The target was a YpiF family protein from Bacillaceae.

Target sequence: MRWTIKDIDMYLKSADYVDSAIIPLIPFGLGSNIKSTVTMGEFIGMITNELERQFKGRLLLLPQFTYMQDEEIETKKNKLFTWCTELKANGIKHIFILTSDSEWKQIESIMEDMLIWLPALPLEHLDDEAYNTMMKEQVNQLIPLFINMWREKNK

Starting minibinder sequence: GLEPYLEKFRIFLDYLKGDLDEKDRQFMKFQIRDDAEEYLDGITYTDEELDEMVDEIVELWKEQ

Folding the sequences together gives this model.
């Protein structure tokens, strides 16, 4: 379910079953790495949109978690964990944090929630058929990670 | 028929080995209901009809 009034109405009717959320991590920076930074954000946006479509009825796709790329990791982490605390306080049991920014991998060991790091692919140069094929392949590789997380916590 | 839904849920069912908990069933029912609203001119299914559809999809999956 997406962060829109229409989908939030559906979420409220299905809240007992919508137990998962995706937080897309989107870097912002105007430095010399701007093309790489924008590519990471675009790729994560596309992947998380497809994951929402795949799992609509089970998960909530949150607004983008946008951060200054050169901000200290401890500061960014603390802000992100505030979101995670809010979600858990409101019935979300499984949080999936998606990023192409490898800085977040440095703190993966202290994260209680699932961090999914993906190398950003510049998908904008593909025709519609190649794009759809590549996107399906990426999403299909991620489906087991979601299922495994759901089954681990149902024990 | 239900073959298009079998294809839609194939990877999901493969990893679950057909073992659906209540949230898995509700997810599948939601997806079928949402698809019917979008592509089938607002056809609505009862909760019981959706449960039967999920059971039949699982049976089709087992027959592969």
């Amino acid at each position: 379910m997406r962060w829109t009034i229409k989908d939030i109405d559906m979420y409220l009717k299905s809240a007992d079953y919508v137990d998962s959320a995706i937080i897309p991590l989107i870097p912002f920076g105007l430095g010399s790495n701007i093309k790489s930074t924008v590519t990471m954000g675009e790729f994560i946006g596309m992947i998380t949109n497809e994951l929402e479509r795949q799992f609509k009825g089970r998960l909530l796709l949150l607004p983008q978690f946008t951060y200054m790329q050169d901000e200290e990791i401890e500061t960014k982490k603390n802000k992100l964990f505030t979101w995670c605390t809010e979600l858990k306080a409101n019935g979300i049991k499984h949080i999936f944090i998606l990023t192409s920014d490898s800085e977040w991998k440095q703190i993966e060991s202290i994260m209680e929630d699932m961090l999914i790091w993906l190398p950003a692919l510049p998908l904008e140069h593909l025709d519609d058929e190649a794009y759809n094929t590549m996107m399906k392949e990426q999403v299909n590789q991620l489906i087991p990670l979601f299922i495994n997380m759901w089954r681990e916590k149902n024990k | 028929g239900l073959e298009p839904y079998l294809e839609k849920f194939r990877i999901f069912l493969d990893y679950l080995k057909g073992d659906l908990d209540e949230k898995d069933r509700q997810f599948m029912k939601f997806q079928i209901r949402d698809d019917a609203e979008e592509y089938l001119d607002g056809i609505t299914y009862t909760d019981e009809e959706l449960d039967e559809m999920v059971d039949e999809i699982v049976e089709l999956w087992k027959e592969q």

All structures and binding outcomes described here were computed, and none was measured.

## Mutant 1: L16→A

When L16→A was introduced into the starting design, predicted binding to the target held about steady. L16, in the binder's first helix, had rested against target I147 and R151, which the shorter alanine hardly reached. Binder F27 also lost contact with target K56. The leucine's packing therefore seemed dispensable, but removing it brought no gain, and the starting design remained the best design so far.

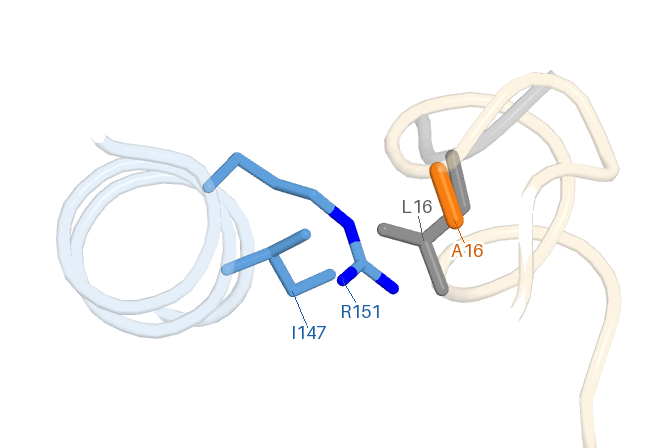
L16→A beside target I147 and R151, with the old side chain in gray, the new one in orange and target residues in blue. Throughout, dashed lines are the polar contacts of just the one model drawn; the text counts only contacts that most of the models share.

## Mutant 2: K23→Q and D24→R

The binder with K23→Q and D24→R was a far weaker predicted hit than the best design so far. Both positions lay in the second helix, where K23 had formed a salt bridge with target D19, and D24 with target R58 and R151. The mutant could not be placed reliably on the target. An arginine facing other arginines plausibly turned attraction into repulsion, although the effects of the two replacements could not be separated.

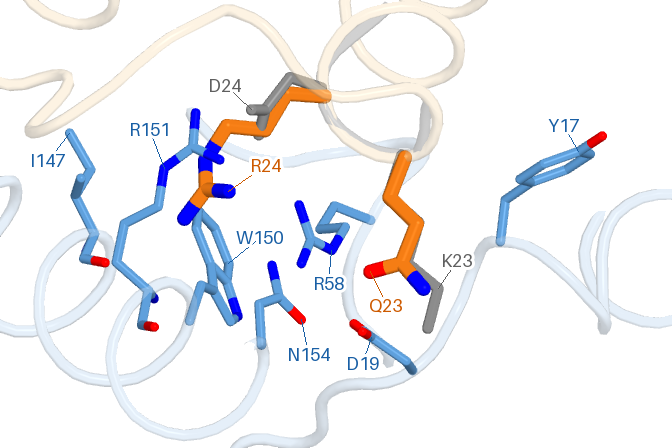
K23→Q and D24→R laid onto the earlier design's pose, with target residues including D19, R58 and R151.

## Mutant 3: F30→M

When F30→M was introduced, the modelled complex was weaker. From the second helix, F30 had lain against target M1, M10, K56 and G57, whereas methionine reached only M10 and G57. Elsewhere, binder D34 gained contact with target K56, and binder K8 came close to the similarly charged target R53. A broad, rigid ring probably covered this patch better than a thin, flexible chain.

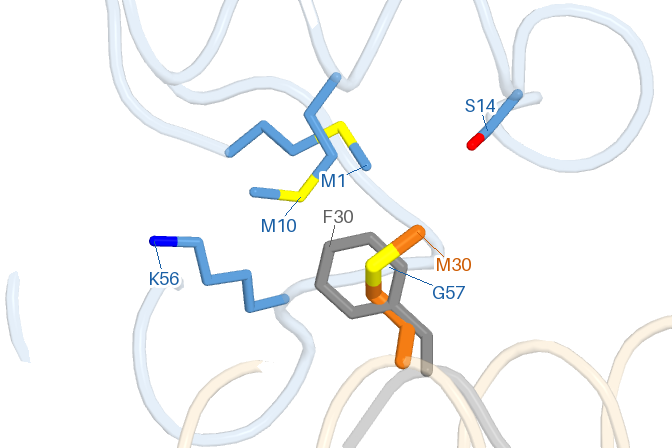
F30→M with target M1, M10, S14, K56 and G57.

## Mutant 4: L20→G

Following L20→G, predicted affinity decreased relative to the best design so far. Position 20, in the loop between the first two helices, only grazed target R151 with either residue. The losses appeared nearby: binder L16 left target I147, and binder D19 lost its backbone hydrogen bond to target R151. Glycine allows a backbone more freedom, so it may have loosened a loop that positioned these neighbours.

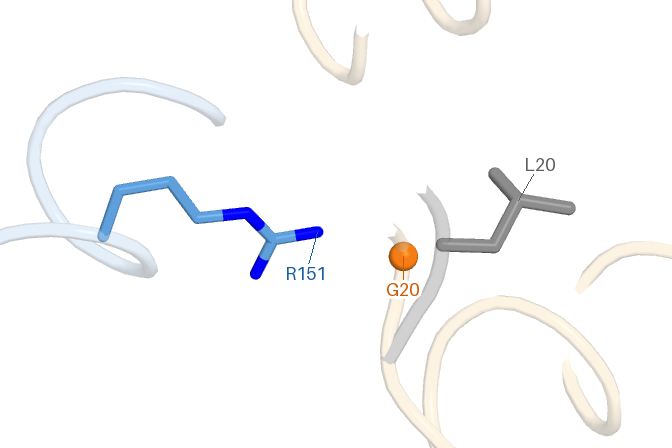
L20→G near target R151.

## Mutant 5: I11→W

The computed effect of I11→W was roughly neutral for binding. In the first helix, isoleucine had touched target N140 and I143. Tryptophan kept I143 and exchanged N140 for Q54 and F55. Binder Y15 gained contact with target I143 and binder Q31 bonded to the backbone of target Q54, but binder F12 and L16 both lost target I147. The large ring apparently redistributed contacts without a net benefit, and it was not kept.

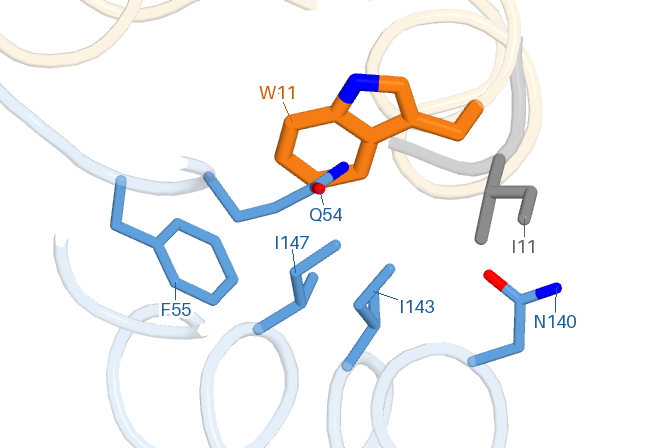
I11→W among target Q54, F55, N140, I143 and I147.

## Mutant 6: D24→Q

The D24→Q mutant showed far poorer predicted binding. Aspartate had paired with target R58 and R151, and with glutamine no dependable bound arrangement emerged. Glutamine can form hydrogen bonds, but it is longer and has no negative charge to offer an arginine. Unlike mutant 2, this replacement isolated position 24, and it suggested that the acidic side chain anchored the interface.

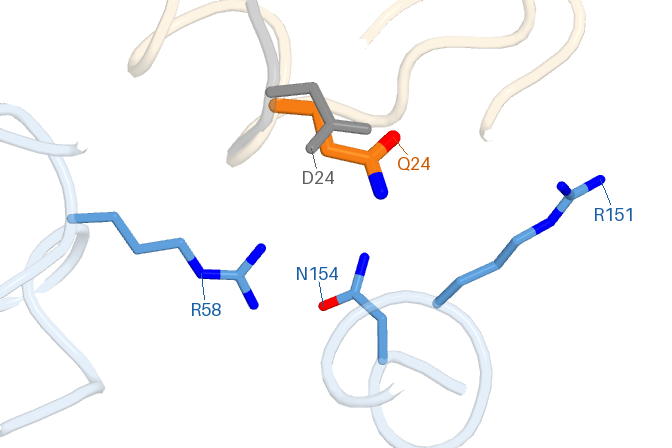
D24→Q with target R58, R151 and N154.

## Mutant 7: D21→E

When D21→E was introduced into the best design so far, modelled binding stayed about level. This loop residue kept its salt bridge with target R151, and the longer glutamate also lay against that arginine, while binder L16 lost contact with it. The site seemed to accept either length of acidic side chain. D21 was retained.

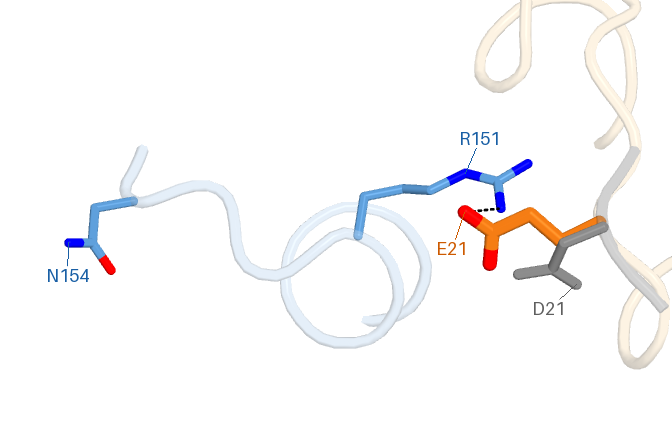
D21→E beside target R151 and N154.

## Mutant 8: D34→Q

The binder with D34→Q was predicted to be comparable to the best design so far. In the second helix, D34 had only brushed target K56, and glutamine made similarly marginal contact with target M10 and K56. The same chemical change had been very costly at position 24, so an acid's value probably depended on how closely it engaged a positive partner. The replacement was not carried forward.

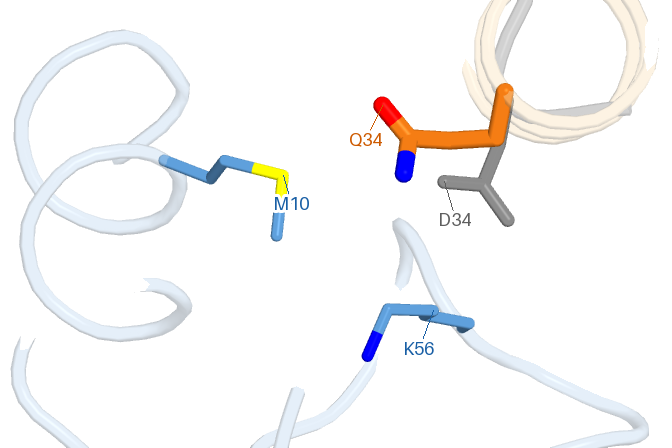
D34→Q near target M10 and K56.

## Mutant 9: L16→F and F30→L

When L16→F and F30→L were introduced together, the predicted complex was far weaker. L16 had contacted target I147 and R151, and F30 had covered target M1, M10, K56 and G57. The mutant's placement was too uncertain for new contacts to be read. Loss of the ring at position 30 would agree with mutant 3, but crowding from a new ring at position 16 could also have contributed.

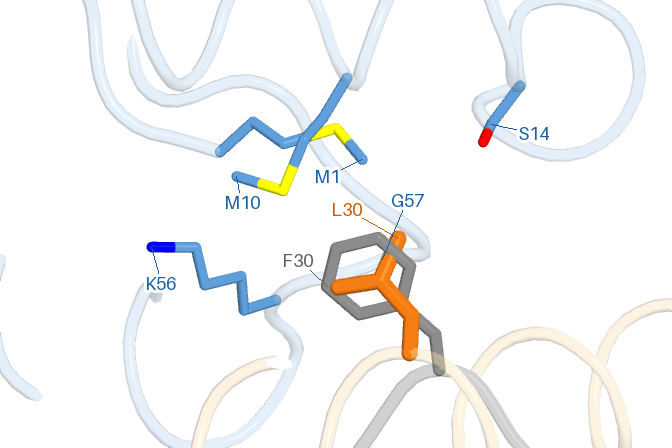
F30→L with target M1, M10, S14, K56 and G57.

## Mutant 10: Y39→N

Following Y39→N, computed affinity for the target increased, and this mutant became the best design so far. Neither residue at this loop position made lasting contact with the target. Binder Q31 gained a hydrogen bond to the backbone of target Q54, but that bond had also appeared in mutant 5 without an overall gain. The contacts did not clearly explain the improvement, which may have arisen within the binder's own fold.

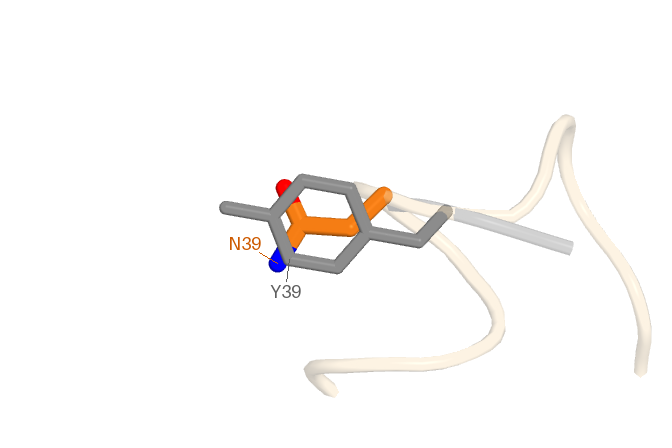
Y39→N, with no target residue close enough to be drawn.

## Mutant 11: I11→L and D21→E

The combined effect of I11→L and D21→E was about neutral for predicted binding. Leucine kept contact with target N140 but lost I143, which binder Y15 picked up. Glutamate preserved the packing and salt bridge with target R151. Binder Q31 lost its bond to target Q54, again suggesting that this bond was not decisive. Both positions appeared tolerant, and neither replacement was kept.

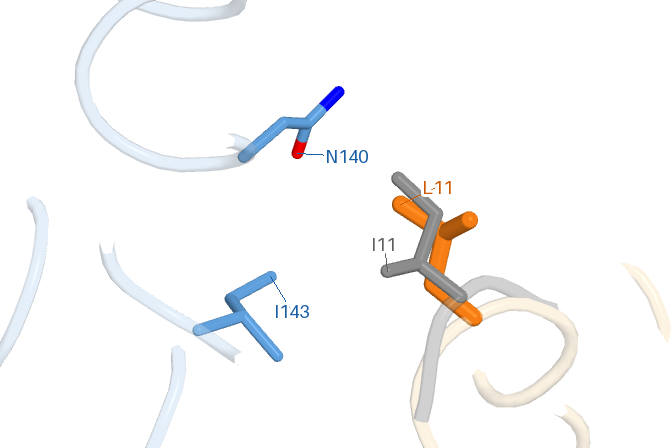
I11→L beside target N140 and I143.

## Mutant 12: Q31→E

The Q31→E mutant showed far poorer modelled binding than the best design so far. From the second helix, Q31 had hydrogen-bonded to the backbone of target R53, Q54 and K56. With glutamate, the binder had no reliable position on the target. The two side chains are nearly the same shape, but glutamine's amide can donate hydrogen bonds to backbone carbonyls and a carboxylate cannot. The replacement probably left a negative charge facing oxygens that needed a donor.

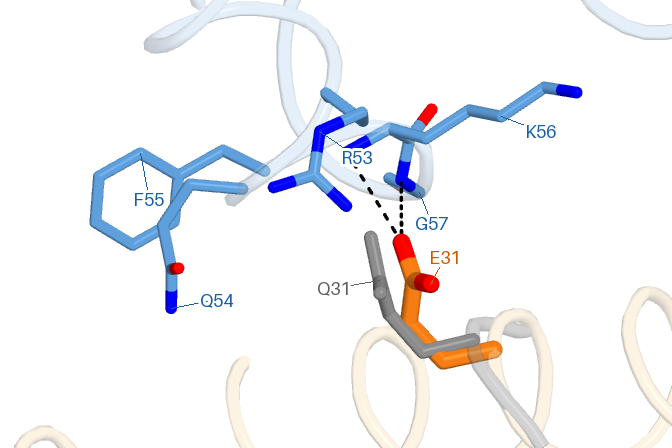
Q31→E with the target segment from R53 to G57.

## Mutant 13: K23→L

When K23→L was introduced, expected binding was essentially steady. Lysine had lain against target D19 and R58, forming a salt bridge with the former while sitting near the positive target K93. Leucine kept the packing and added target Y17. Extra nonpolar contact and relief from repulsion may have offset the lost salt bridge. K23 stayed, but its tolerance pointed further toward D24→R as the main problem in mutant 2.

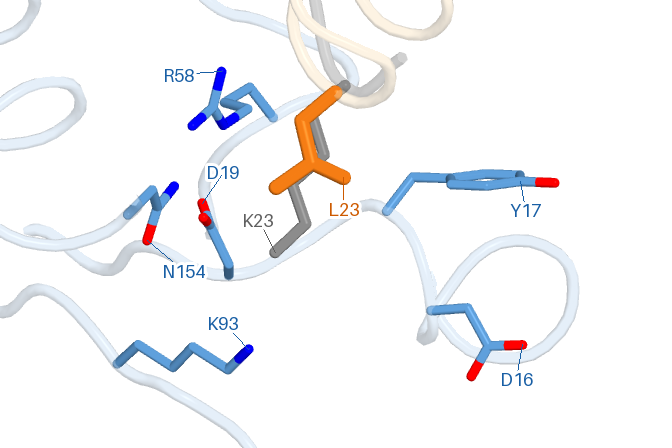
K23→L among target residues including Y17, D19, R58 and K93.

## Mutant 14: F27→M

The binder with F27→M was a stronger predicted hit than the best design so far. In the second helix, F27 had pressed against target Q54, F55, K56 and R58, while methionine kept only F55 and R58. The first helix, however, gained contacts: binder K8 formed hydrogen bonds with target R53 and Q54 through backbone atoms, and binder F12 reached target F55, although binder L16 lost target R151.

The slimmer side chain may have let the first helix settle closer. The same exchange had been unfavorable at position 30, so its value evidently depended on the surroundings. F27→M was carried forward with Y39→N.

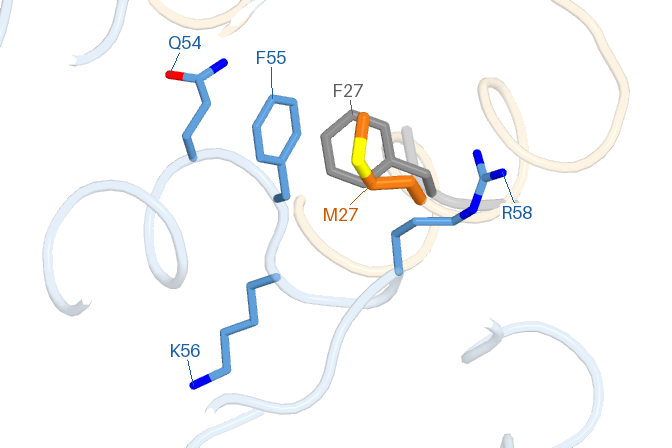
F27→M with target Q54, F55, K56 and R58.

## Mutant 15: L13→I and L40→E

When L13→I and L40→E were introduced, the modelled complex was tighter, and both joined the best design so far. Neither position 13 in the first helix nor position 40 in a loop touched the target consistently, before or after, so the contacts offered no explanation. Altered helix packing or a more polar loop might have helped the binder's fold, but neither replacement could be credited alone.

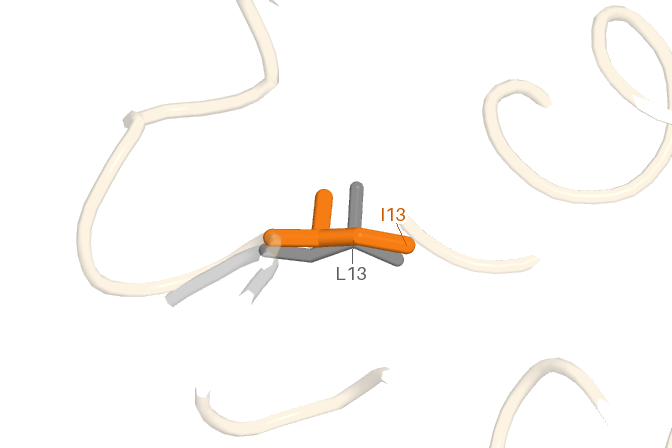
L13→I, with no target residue near enough to be shown.

## Mutant 16: K8→T and F12→R

Following K8→T and F12→R, predicted affinity fell far below that of the best design so far. In the first helix, threonine lost K8's hydrogen bonds to target R53 and Q54 and only skimmed the latter. F12 had nestled among target F55, I143, I147 and W150. Arginine kept F55 and I147 and bonded to the backbone of Q54, but lost I143 and W150.

Binder D24 also lost its salt bridge with target R58. A charge in this hydrophobic patch probably fitted poorly and may have disturbed that anchor, though the share due to K8→T remained unknown.

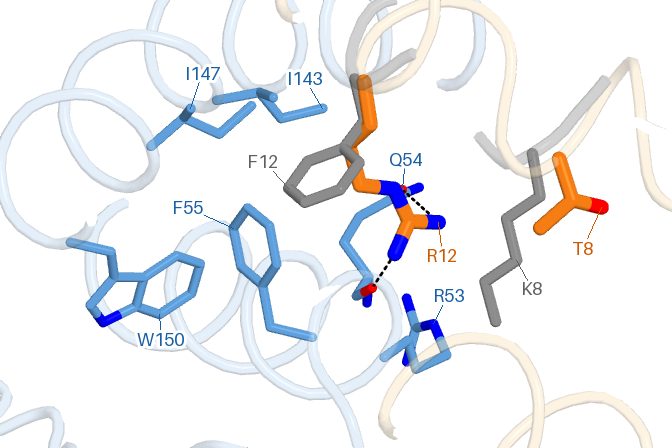
F12→R and K8→T with target R53, Q54, F55, I143, I147 and W150.

## Mutant 17: L20→Y

The computed effect of L20→Y was strongly unfavorable for binding. Like leucine, tyrosine made only glancing contact with target R151, yet binder K8 lost its hydrogen bonds to target R53 and Q54 and its packing against Q54. Both glycine and tyrosine at this loop position had thus disrupted contacts elsewhere. Leucine's size and shape may have helped hold the first helix in place.

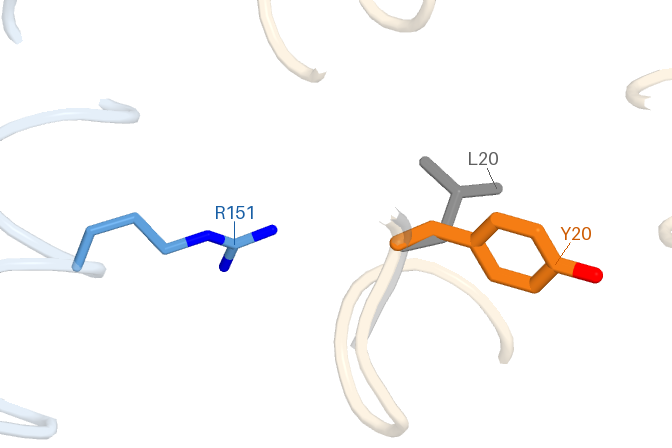
L20→Y near target R151.

## Mutant 18: F9→T and D34→M

The mutant with F9→T and D34→M showed poorer predicted binding and was not kept. Position 9, in the first helix, scarcely met target Q54 with either residue. D34 had by this stage formed a salt bridge with target K56, which methionine exchanged for contact with target M10. Binder K8 also stopped packing against target Q54. The lost charge pair, reduced support for the first helix, or both could have been responsible.

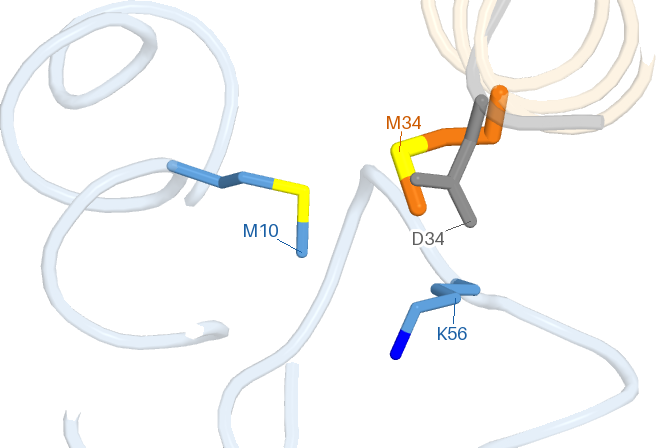
D34→M beside target M10 and K56.

## The final design

The best design overall was mutant 15, which carried L13→I, F27→M, Y39→N and L40→E. It was predicted to bind far better than the starting design, and its interface was modelled with confidence. Of the four new residues, only M27 contacted the target steadily.

Final sequence: GLEPYLEKFRIFIDYLKGDLDEKDRQMMKFQIRDDAEENEDGITYTDEELDEMVDEIVELWKEQ

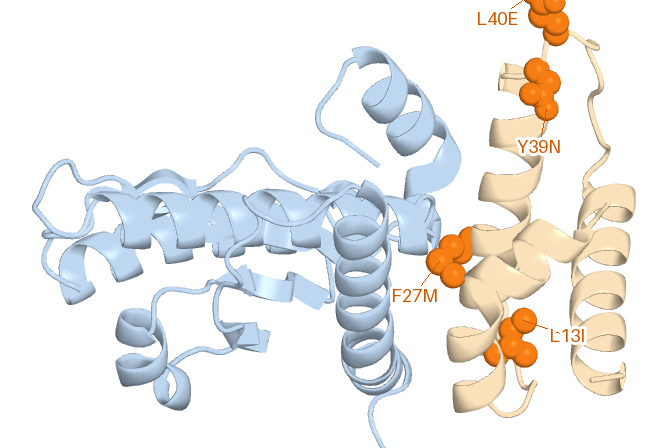
The whole final complex, with the target in pale blue, the binder in pale orange and side chains that differ from the start as orange spheres.

## What this target wanted from a binder

The predictions most clearly favored an acid at binder position 24, paired with target R58 and R151, and a neutral hydrogen-bond donor at position 31, facing the target backbone around Q54 and K56. They preferred an aromatic ring at position 30, over target M1, M10, K56 and G57, but the slimmer methionine at position 27, against target F55 and R58.

The favored design also placed binder F12, Y15 and L16 around target I147, with binder K8 bonded to target R53 and Q54 and binder D34 paired with target K56. Support for K8, F12 and D34 came only from double mutants, and Y15 was never varied. Binder position 21 accepted either acid, position 11 accepted other hydrophobic residues, 16 accepted alanine and 23 accepted leucine. Away from the main contacts, the predictions favored binder L20, N39 and the combination of I13 with E40.

The changes to avoid, according to the predictions, were neutralizing or reversing the charge at binder position 24, placing an acid at 31, removing the ring at 30, putting glycine or tyrosine at 20 and, less certainly, introducing a charge at 12.